Antibody Fv design against ribosomal protein S27

Target, ribosomal protein S27 from Alphaproteobacteria (possibly a single domain): MLTALVLVCSIVATPDLRNCDALNARIVMLVPQAYESPVTCAMHGQAYLAETAIGRALSGNDRVKIVCLRQEALNELIAKLPNQ

Starting Fv: VH: QVQLVQSGAEVKKPGSSVKVSCKASGGTFGILLFGWVRQAPGQGLEWVGSVILLRGTANYARKFQGRVTITADKSSNIAYMELTSLRFEDTAVYYCARPLLIEDGGRIILFPGVLDVWGQGTTVTVSS VL: QSALTQPPSASGSPGQSVTISCTGTYNDVDVSNGASWYQQHAGKVPKLMIFENSMRPSGVPDRFSGSKSGNTASLTVSGLQAEDEADYYCSSPLGNGHHLVFGGGTKLTVL

Predicted complex (target, then binder):
Amino acid sequence: MLTALVLVCSIVATPDLRNCDALNARIVMLVPQAYESPVTCAMHGQAYLAETAIGRALSGNDRVKIVCLRQEALNELIAKLPNQ
Amino acid sequence: QVQLVQSGAEVKKPGSSVKVSCKASGGTFGILLFGWVRQAPGQGLEWVGSVILLRGTANYARKFQGRVTITADKSSNIAYMELTSLRFEDTAVYYCARPLLIEDGGRIILFPGVLDVWGQGTTVTVSS
Amino acid sequence: QSALTQPPSASGSPGQSVTISCTGTYNDVDVSNGASWYQQHAGKVPKLMIFENSMRPSGVPDRFSGSKSGNTASLTVSGLQAEDEADYYCSSPLGNGHHLVFGGGTKLTVL
Repeated sequence: MLTALVLVCSIVATPDLRNCDALNARIVMLVPQAYESPVTCAMHGQAYLAETAIGRALSGNDRVKIVCLRQEALNELIAKLPNQ
Repeated sequence: QVQLVQSGAEVKKPGSSVKVSCKASGGTFGILLFGWVRQAPGQGLEWVGSVILLRGTANYARKFQGRVTITADKSSNIAYMELTSLRFEDTAVYYCARPLLIEDGGRIILFPGVLDVWGQGTTVTVSS
Repeated sequence: QSALTQPPSASGSPGQSVTISCTGTYNDVDVSNGASWYQQHAGKVPKLMIFENSMRPSGVPDRFSGSKSGNTASLTVSGLQAEDEADYYCSSPLGNGHHLVFGGGTKLTVL
């Protein structure tokens, strides 16, 4: 199962989009559903952004990159904290 | 509420090293990205660097390159900043901070360049 | 000093509005990348007040507002109160995305 990360990067900050990642992206959005294939994951990532206010407000300096991650890799970015 | 608790104040001699810790606790979700910002007495905020576990990558401001190491331990939720070859101008309060994460229903939106939760700060004094 | 320029001070009387500016100083620095504003009372840690030029985190009063025009972000504090006396810093990502830059800070005085 794959989760789509939608990365909104600035061309000013990352002129080469290959360098856009979760550390240097301006906005990182997690698509709330998981998908079985990379193709389906990428398609839903793009569709998700287009339906958001963020996607409608992008500027000429914004570039979008879709990254599809397995749960193990996603857990290296975001973890549930202990309730203590 | 997510809280960041930092190690205590340090007094160091020039040429020595300091390692500051930052432990995250509380809240529902954490970001495995830690930023470090310092503030010299009477001065403004200055970005030192950050680390993210996703790629095991740390990034440092150019002026600290070669003297700073920022690491994090996922299992303990502790980040570390080590600064070597200390100079008098390294006297400052050192803050750790974590990016803003917005959770609304099933939606998670992360702003890596926006520092929401700040530690209490660690005063590092470099004196002879 | 900083790639983001702020006035060193600002002041207003209770009930008035004060606007603090933050301007990018290089061609490749643009507050349209999402400017943030931080409030810092003397001896306290910074607190996020505005992000993405105009968004308020939960718990920040709506008398704090942000805007952008060109390469200048602005923080407006309306209905000025004594507790608004603090230092205010703008911030934006810079370079290839590996840097976070802060403005030099603005000391807001409530007269």

The site centred on the target strand from R26 to L30 and the loop before it, A22 to A25. Around these lay Y48 and I54, the stretch from E76 to N83, and a patch including S10, V12, A13 and N61. Antibody residues carry H: for the heavy chain or L: for the light chain, and residues without a prefix belong to the target. Numbering is sequential along each chain. All structures and binding effects here were predicted by computer, and none was measured.

In the starting model, CDR-H3 ran along the strand, with backbone hydrogen bonds from H:I108 to L30 and from H:L110 to V28. CDR-H1 and CDR-H2 met L23 and the target's C-terminal region, while L:E52 formed a salt bridge with R26. Each step was made from the best design so far, called the reference, and compared with it.

Step 1, H:L32→Q in CDR-H1, performed on a par with the starting design in silico. Leucine had only grazed L77 and A79. Glutamine packed against both and the position gained a backbone hydrogen bond with L77, but H:F29 lost its packing on I78. Gain and loss may have cancelled, and the mutation was not kept.

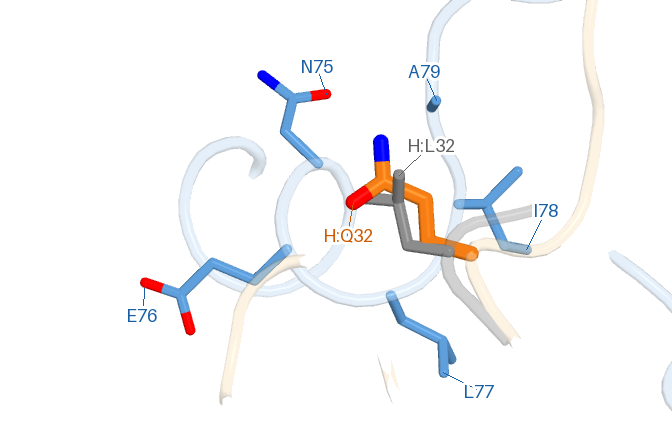
H:L32→Q beside target residues N75 to A79, with the old side chain in gray, the new one in orange and the target in blue. In every panel, a dashed line is a polar contact in that particular model; a bond that most other predictions lack is treated as absent in the text.

In step 2, H:T28→S/H:R55→N outperformed the reference in silico and replaced it. In CDR-H1, serine only brushed L81, where threonine had made a backbone hydrogen bond. In CDR-H2, asparagine lay lightly against L23, whereas arginine had had no stable partner. H:I31 gained packing on L77, but contacts with K80, V28 and S10 were lost elsewhere. These changes did not readily explain the gain, and neither mutation could be credited alone.

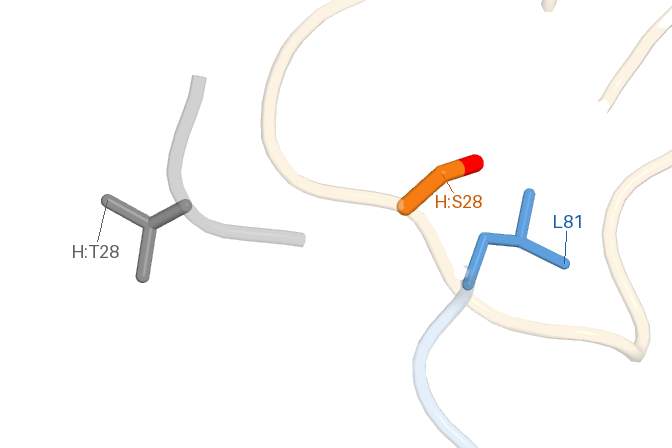
H:T28→S near L81, with the old binder laid onto the new pose.

Step 3 made H:G113→E in CDR-H3, which outperformed the reference in silico and was carried forward. Glycine had made no lasting contact, while glutamate packed against R26. L:N96 also settled onto A13, and H:R107 lost its packing on Y48. An acidic side chain plausibly suited the positive charge of R26, although the modelled contact was packing and not a salt bridge.

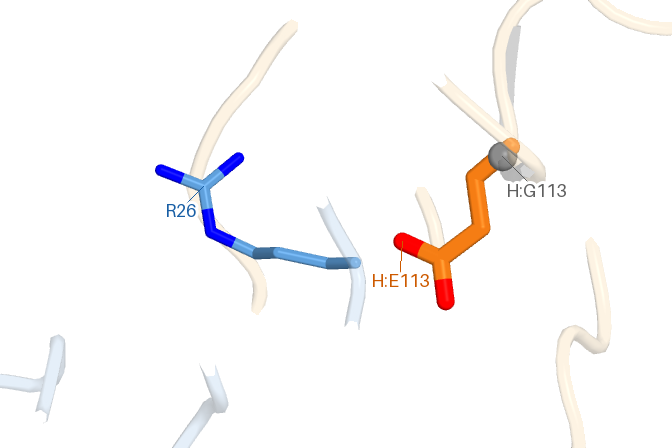
H:G113→E next to R26.

With H:I109→R in step 4, the design underperformed the reference by a wide margin in silico and was discarded. This CDR-H3 isoleucine had rested on M29 and I54, and the arginine variant could not be placed on the target with confidence. The likely cause was a long, charged side chain forced onto a hydrophobic patch, in the middle of the segment that paired with the strand.

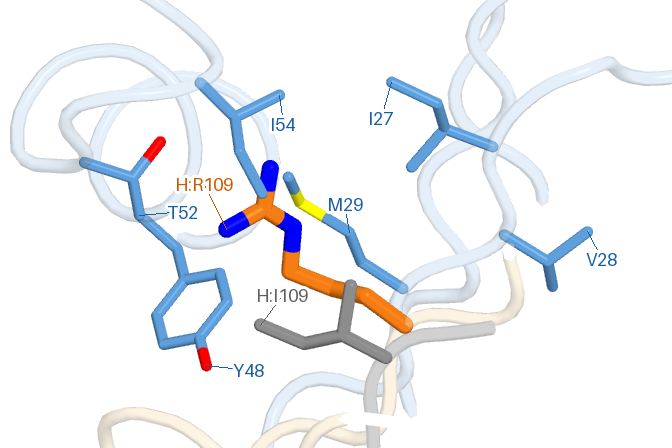
H:I109→R among I27, V28, M29, Y48, T52 and I54, with the variant laid onto the earlier design's pose.

Step 5 combined H:R107→M/H:P112→R in CDR-H3, outperformed the reference in silico and took its place. Arginine at H:107 had just reached P32 and Y48, whereas methionine packed on M29, L30, V31 and Y48, a largely nonpolar surface. Proline at H:112 had simply packed on R26. Arginine kept that contact, added L23, hydrogen-bonded to the backbones of A22 and A25, and paired its own backbone with that of R26. Unlike proline, it had a backbone NH to offer, which may have extended the strand pairing.

Elsewhere, H:G26 gained a backbone hydrogen bond to N83, while H:G30 lost one with A79 and L:N96 eased off A13. Both mutations looked useful, but their contributions were not separated.

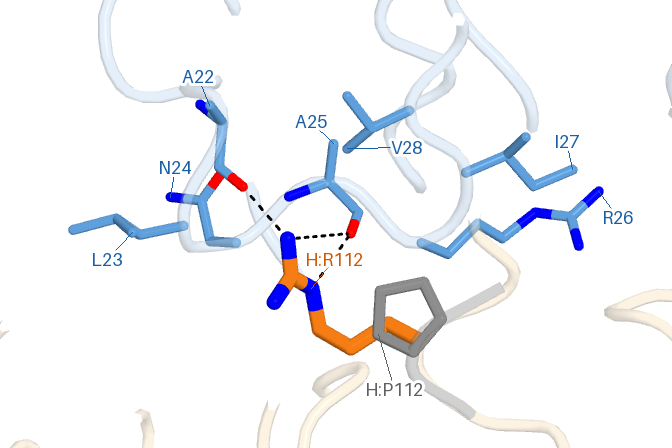
H:P112→R against target residues A22 to V28.

In step 6, H:G26→R/H:S28→T made little difference in silico, so the reference stayed. The hydrogen bond from H:G26 to N83 and the packing of H:S28 on L81 both disappeared, and neither new residue found a steady partner. H:F29 picked up K80, and L:H98 left N24. These CDR-H1 contacts with the target's tail appeared dispensable.

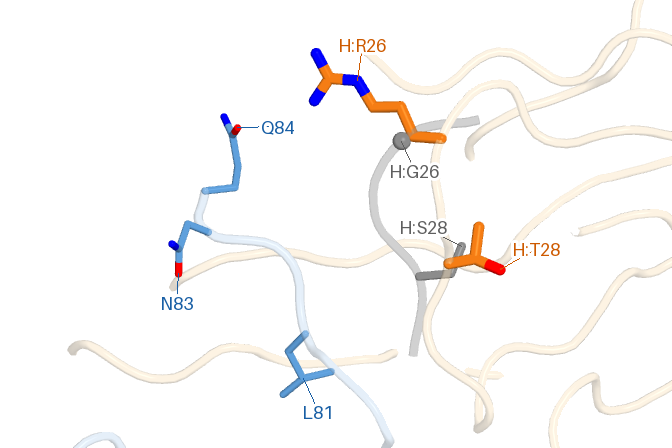
H:G26→R/H:S28→T near L81, N83 and Q84.

Step 7, H:F111→L/L:N96→S, came out level with the reference in silico and was not adopted. Leucine covered I27 and I54 as phenylalanine had, suggesting that this spot did not need an aromatic ring. In CDR-L3, serine sat more closely on A13 than asparagine had. H:D104 gained contacts with T52 and A53, while H:I31 lost packing on L23 and H:R112 on R26.

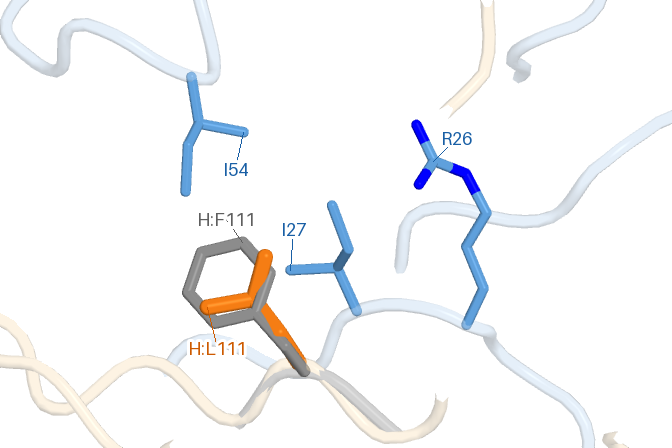
H:F111→L beside R26, I27 and I54.

The pair in step 8, H:N55→A/H:R112→E, severely underperformed the reference in silico and was dropped. Alanine packed on L23, which asparagine had only skimmed. Glutamate kept the backbone pairing with R26 but lost the hydrogen bonds to A22 and A25 and the packing on L23 and R26. The pose shifted, and CDR-H1 lost contacts with L23, I78 and N83 despite gains near T52, A53 and N61. A carboxylate cannot donate hydrogen bonds to backbone carbonyls, which made H:E112 the likelier cause, though the alanine could not be excluded.

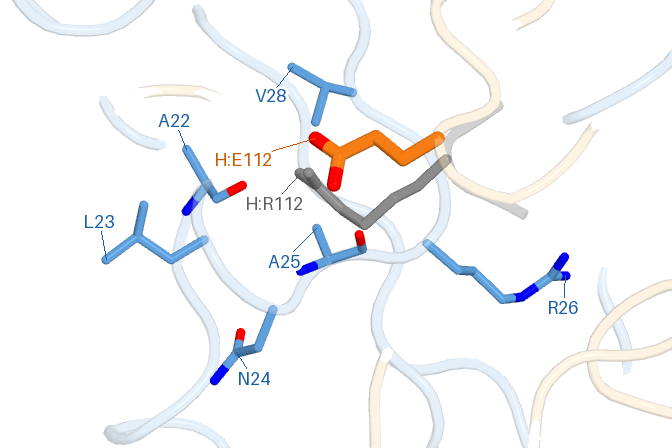
H:R112→E facing A22 to R26 and V28.

Step 9 placed L:S32→M in CDR-L1, with no appreciable change in silico, and the mutation was not retained. Serine had lain at the fringe of S59 and N61, and methionine made no persistent contact, probably finding little to pack against on this polar edge. H:F29 gained K80, and H:G26 lost its bond to N83.

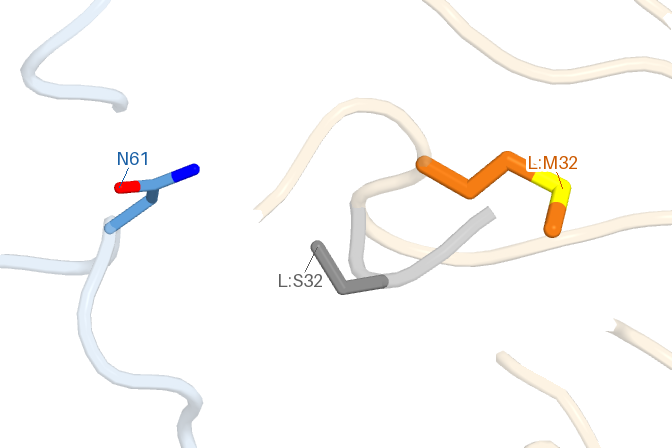
L:S32→M near N61.

In step 10, L:G95→M/L:N96→D roughly matched the reference in silico without displacing it. Methionine exchanged the glycine's backbone hydrogen bond with A13 for packing on V12, and aspartate stayed as loosely against A13 as asparagine had. The H:G26 bond to N83 and the L:H98 contact with N24 were lost. CDR-L3 seemed able to meet this loop in either way.

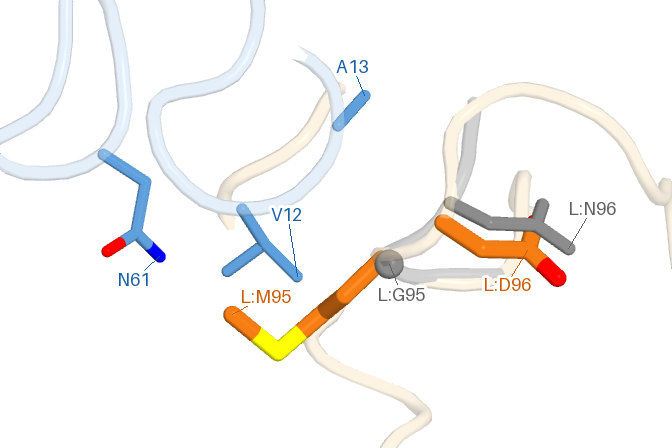
L:G95→M/L:N96→D with V12, A13 and N61.

Step 11, H:N55→W/L:G97→F, underperformed the reference in silico and was set aside. Tryptophan packed on L23, while phenylalanine lost the glycine's faint contact with A13. The pose moved, H:D104 met T52, and CDR-H1 gave up the same contacts with L23, I78 and N83 as in step 8. Both steps had replaced H:N55, with a small residue and then a large one, hinting that asparagine helped maintain the pose. Each also carried another mutation, so this remained uncertain.

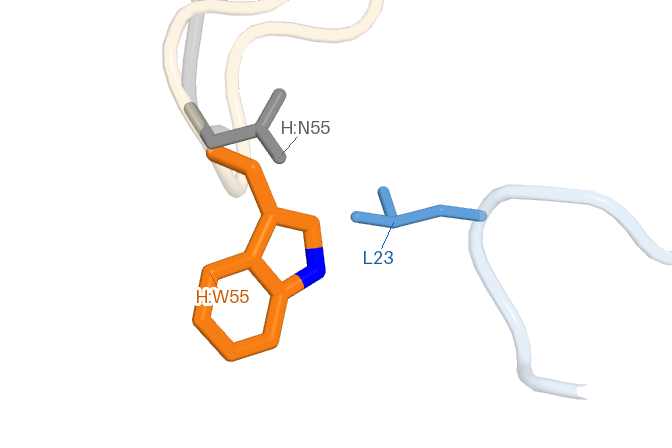
H:N55→W beside L23.

L:N96→P, in step 12, neither outperformed nor underperformed the reference in silico and was left out. Proline, like asparagine, was only marginally in contact with A13. L:H98 gained a hydrogen bond to the N24 backbone, and H:G26 lost its bond to N83. Tolerance of serine, aspartate and proline suggested that little depended on this side chain.

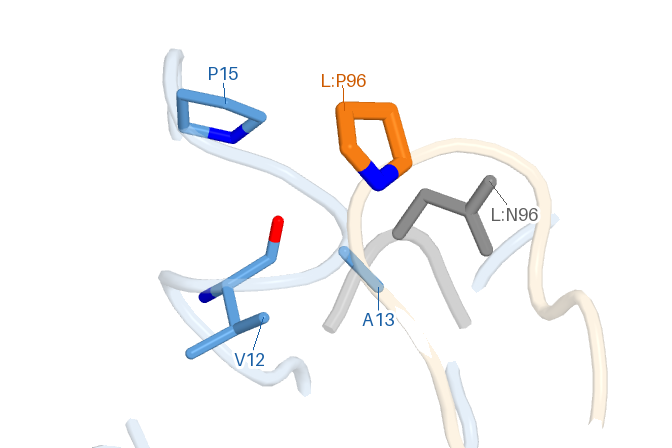
L:N96→P near V12, A13 and P15.

Step 13 introduced L:S32→N/L:G95→R, which performed much like the reference in silico and was not kept. Asparagine stayed at the margin of S59 and N61. Arginine behaved like the earlier methionine, packing on V12 in place of the backbone bond with A13, and the contacts with N83 and N24 again fell away. Charge apparently mattered little here.

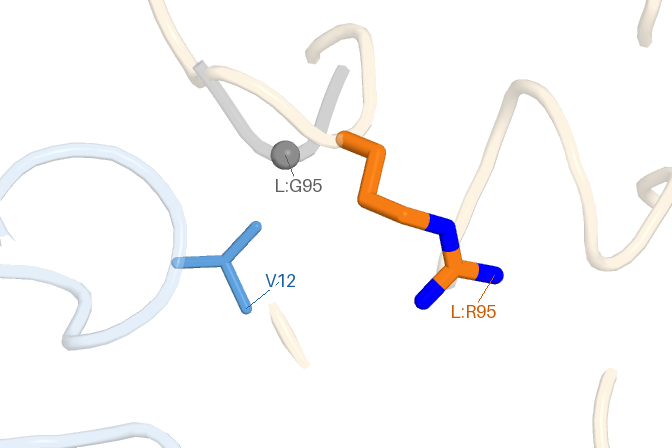
L:G95→R against V12.

In step 14, H:S28→T/L:G97→L was comparable to the reference in silico, and neither mutation went forward. Threonine lightly touched A79, K80 and L81 instead of packing on L81, and leucine lost the glycine's slight contact with A13. Restoring threonine had again cost nothing evident, pointing indirectly to H:R55→N as the more useful part of step 2.

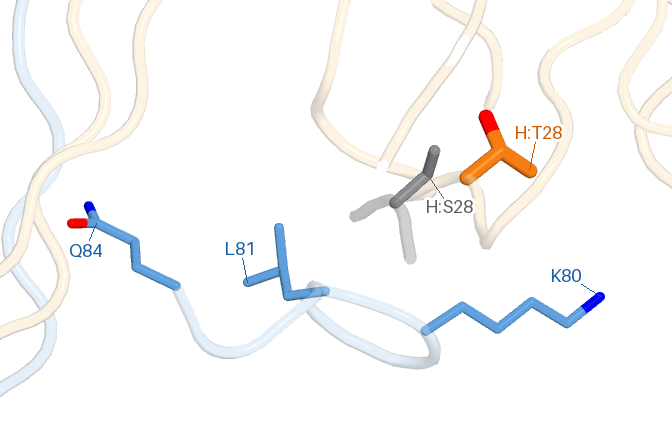
H:S28→T near K80, L81 and Q84.

The design from step 15, H:L53→Y/H:F111→S, underperformed the reference in silico and was rejected. In CDR-H2, tyrosine lost the packing that leucine had made on L81. In CDR-H3, serine only grazed R26 and I27 and no longer reached I54. Since leucine had been accepted at H:111, serine was probably too small and polar to cover the two isoleucines, although the loss at H:53 may also have contributed.

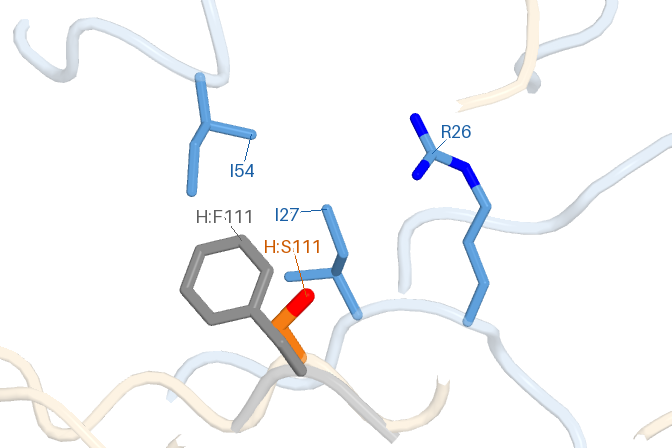
H:F111→S with R26, I27 and I54.

Step 16, H:G27→K/H:L54→V, held even with the reference in silico and was not taken up. Lysine in CDR-H1 packed on N83, which glycine had hardly reached. In CDR-H2, the shorter valine gave up firm packing on L77 for glancing contacts with L23, E76 and L77. H:F29 gained K80 and H:G26 lost its bond to N83, so this edge seemed to exchange contacts at little cost.

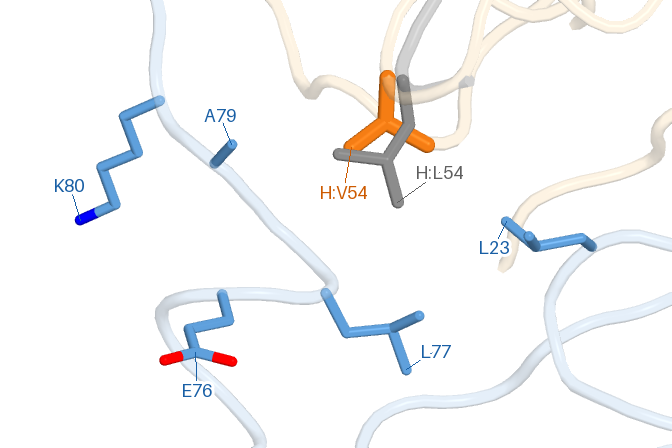
H:L54→V near L23, E76, L77, A79 and K80.

In step 17, H:R112→Y/L:S32→K performed about as well as the reference in silico, which was retained. Tyrosine preserved the backbone pairing with R26, the hydrogen bond to A22 and the packing on L23. It lost the bond to A25 and packed on V28 instead of R26, while H:L110 lost its packing on V28. Lysine made no steady contact, unlike the serine that had brushed S59 and N61. Evidently H:112 did not require a positive charge.

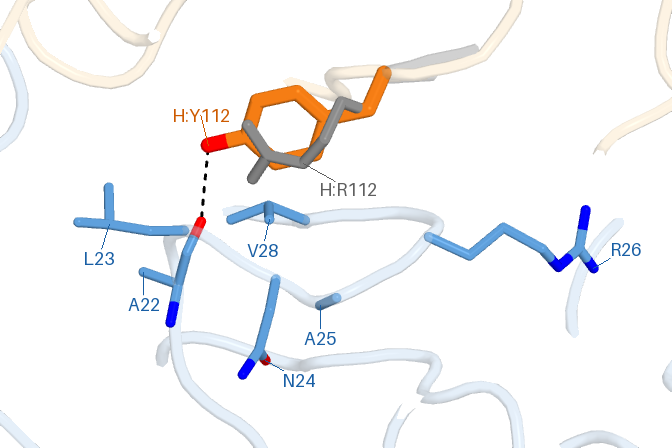
H:R112→Y alongside A22 to R26 and V28.

Step 18, H:G27→Y/H:R112→Y, was essentially tied with the reference in silico and did not replace it. Tyrosine at H:27 reached N83 as faintly as glycine had. At H:112, tyrosine repeated its contacts from step 17 and also packed on A22, with H:L110 again losing its packing on V28. What tyrosine shared with arginine, and glutamate lacked, was a large side chain able to cover L23 and donate a hydrogen bond to A22.

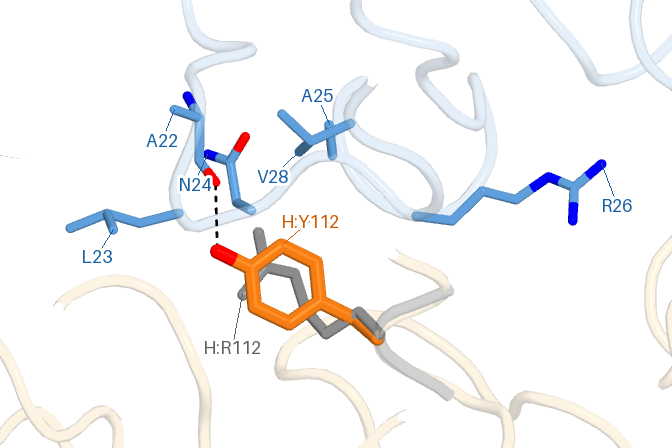
H:R112→Y facing A22, L23, A25, R26 and V28.

The best design overall came from step 5 and carried H:T28→S/H:R55→N/H:R107→M/H:P112→R/H:G113→E, with the light chain unchanged. It greatly outperformed the starting design in silico, and its interface was predicted with confidence.

Final Fv: VH: QVQLVQSGAEVKKPGSSVKVSCKASGGSFGILLFGWVRQAPGQGLEWVGSVILLNGTANYARKFQGRVTITADKSSNIAYMELTSLRFEDTAVYYCARPLLIEDGGMIILFREVLDVWGQGTTVTVSS VL: QSALTQPPSASGSPGQSVTISCTGTYNDVDVSNGASWYQQHAGKVPKLMIFENSMRPSGVPDRFSGSKSGNTASLTVSGLQAEDEADYYCSSPLGNGHHLVFGGGTKLTVL

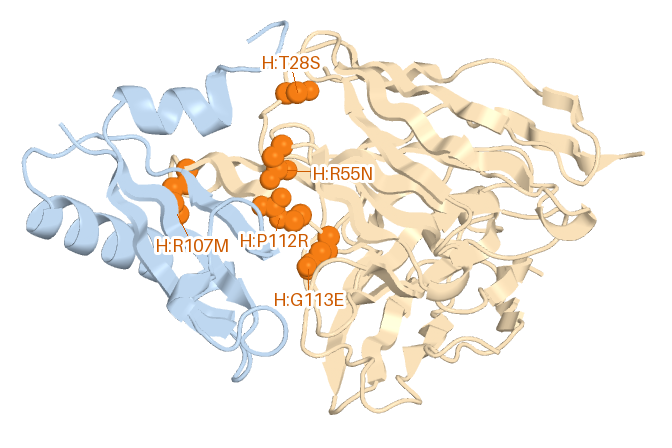
The whole final complex, with the target in pale blue, the binder in pale orange and the side chains that differ from the start as orange spheres.

For this target, the predictions favor a CDR-H3 that pairs backbone to backbone with R26, V28 and L30, through H:112, H:110 and H:108. Alongside that pairing they favor hydrophobic side chains: methionine at H:107 against M29 to V31 and Y48, isoleucine at H:109 on M29 and I54, and phenylalanine or leucine at H:111 on I27 and I54. At H:112 they favor a large hydrogen-bond donor, arginine or tyrosine, that reaches the A22 backbone and covers L23. Acidic residues suit the surroundings of R26, with L:E52 forming the salt bridge and glutamate preferred to glycine at H:113, although its own contact was not evident in the final model.

Hydrophobic residues in CDR-H1 and CDR-H2 complete the predicted interface on L23, L77, I78 and L81, and asparagine is the safest choice at H:55. Positions H:26 to H:28, L:32, L:95 and L:96 tolerated changes without a predicted gain. The clearest thing to avoid is arginine at H:109. Glutamate at H:112, serine at H:111, tyrosine at H:53 and phenylalanine at L:97 also warrant caution, though each was seen only as part of a pair.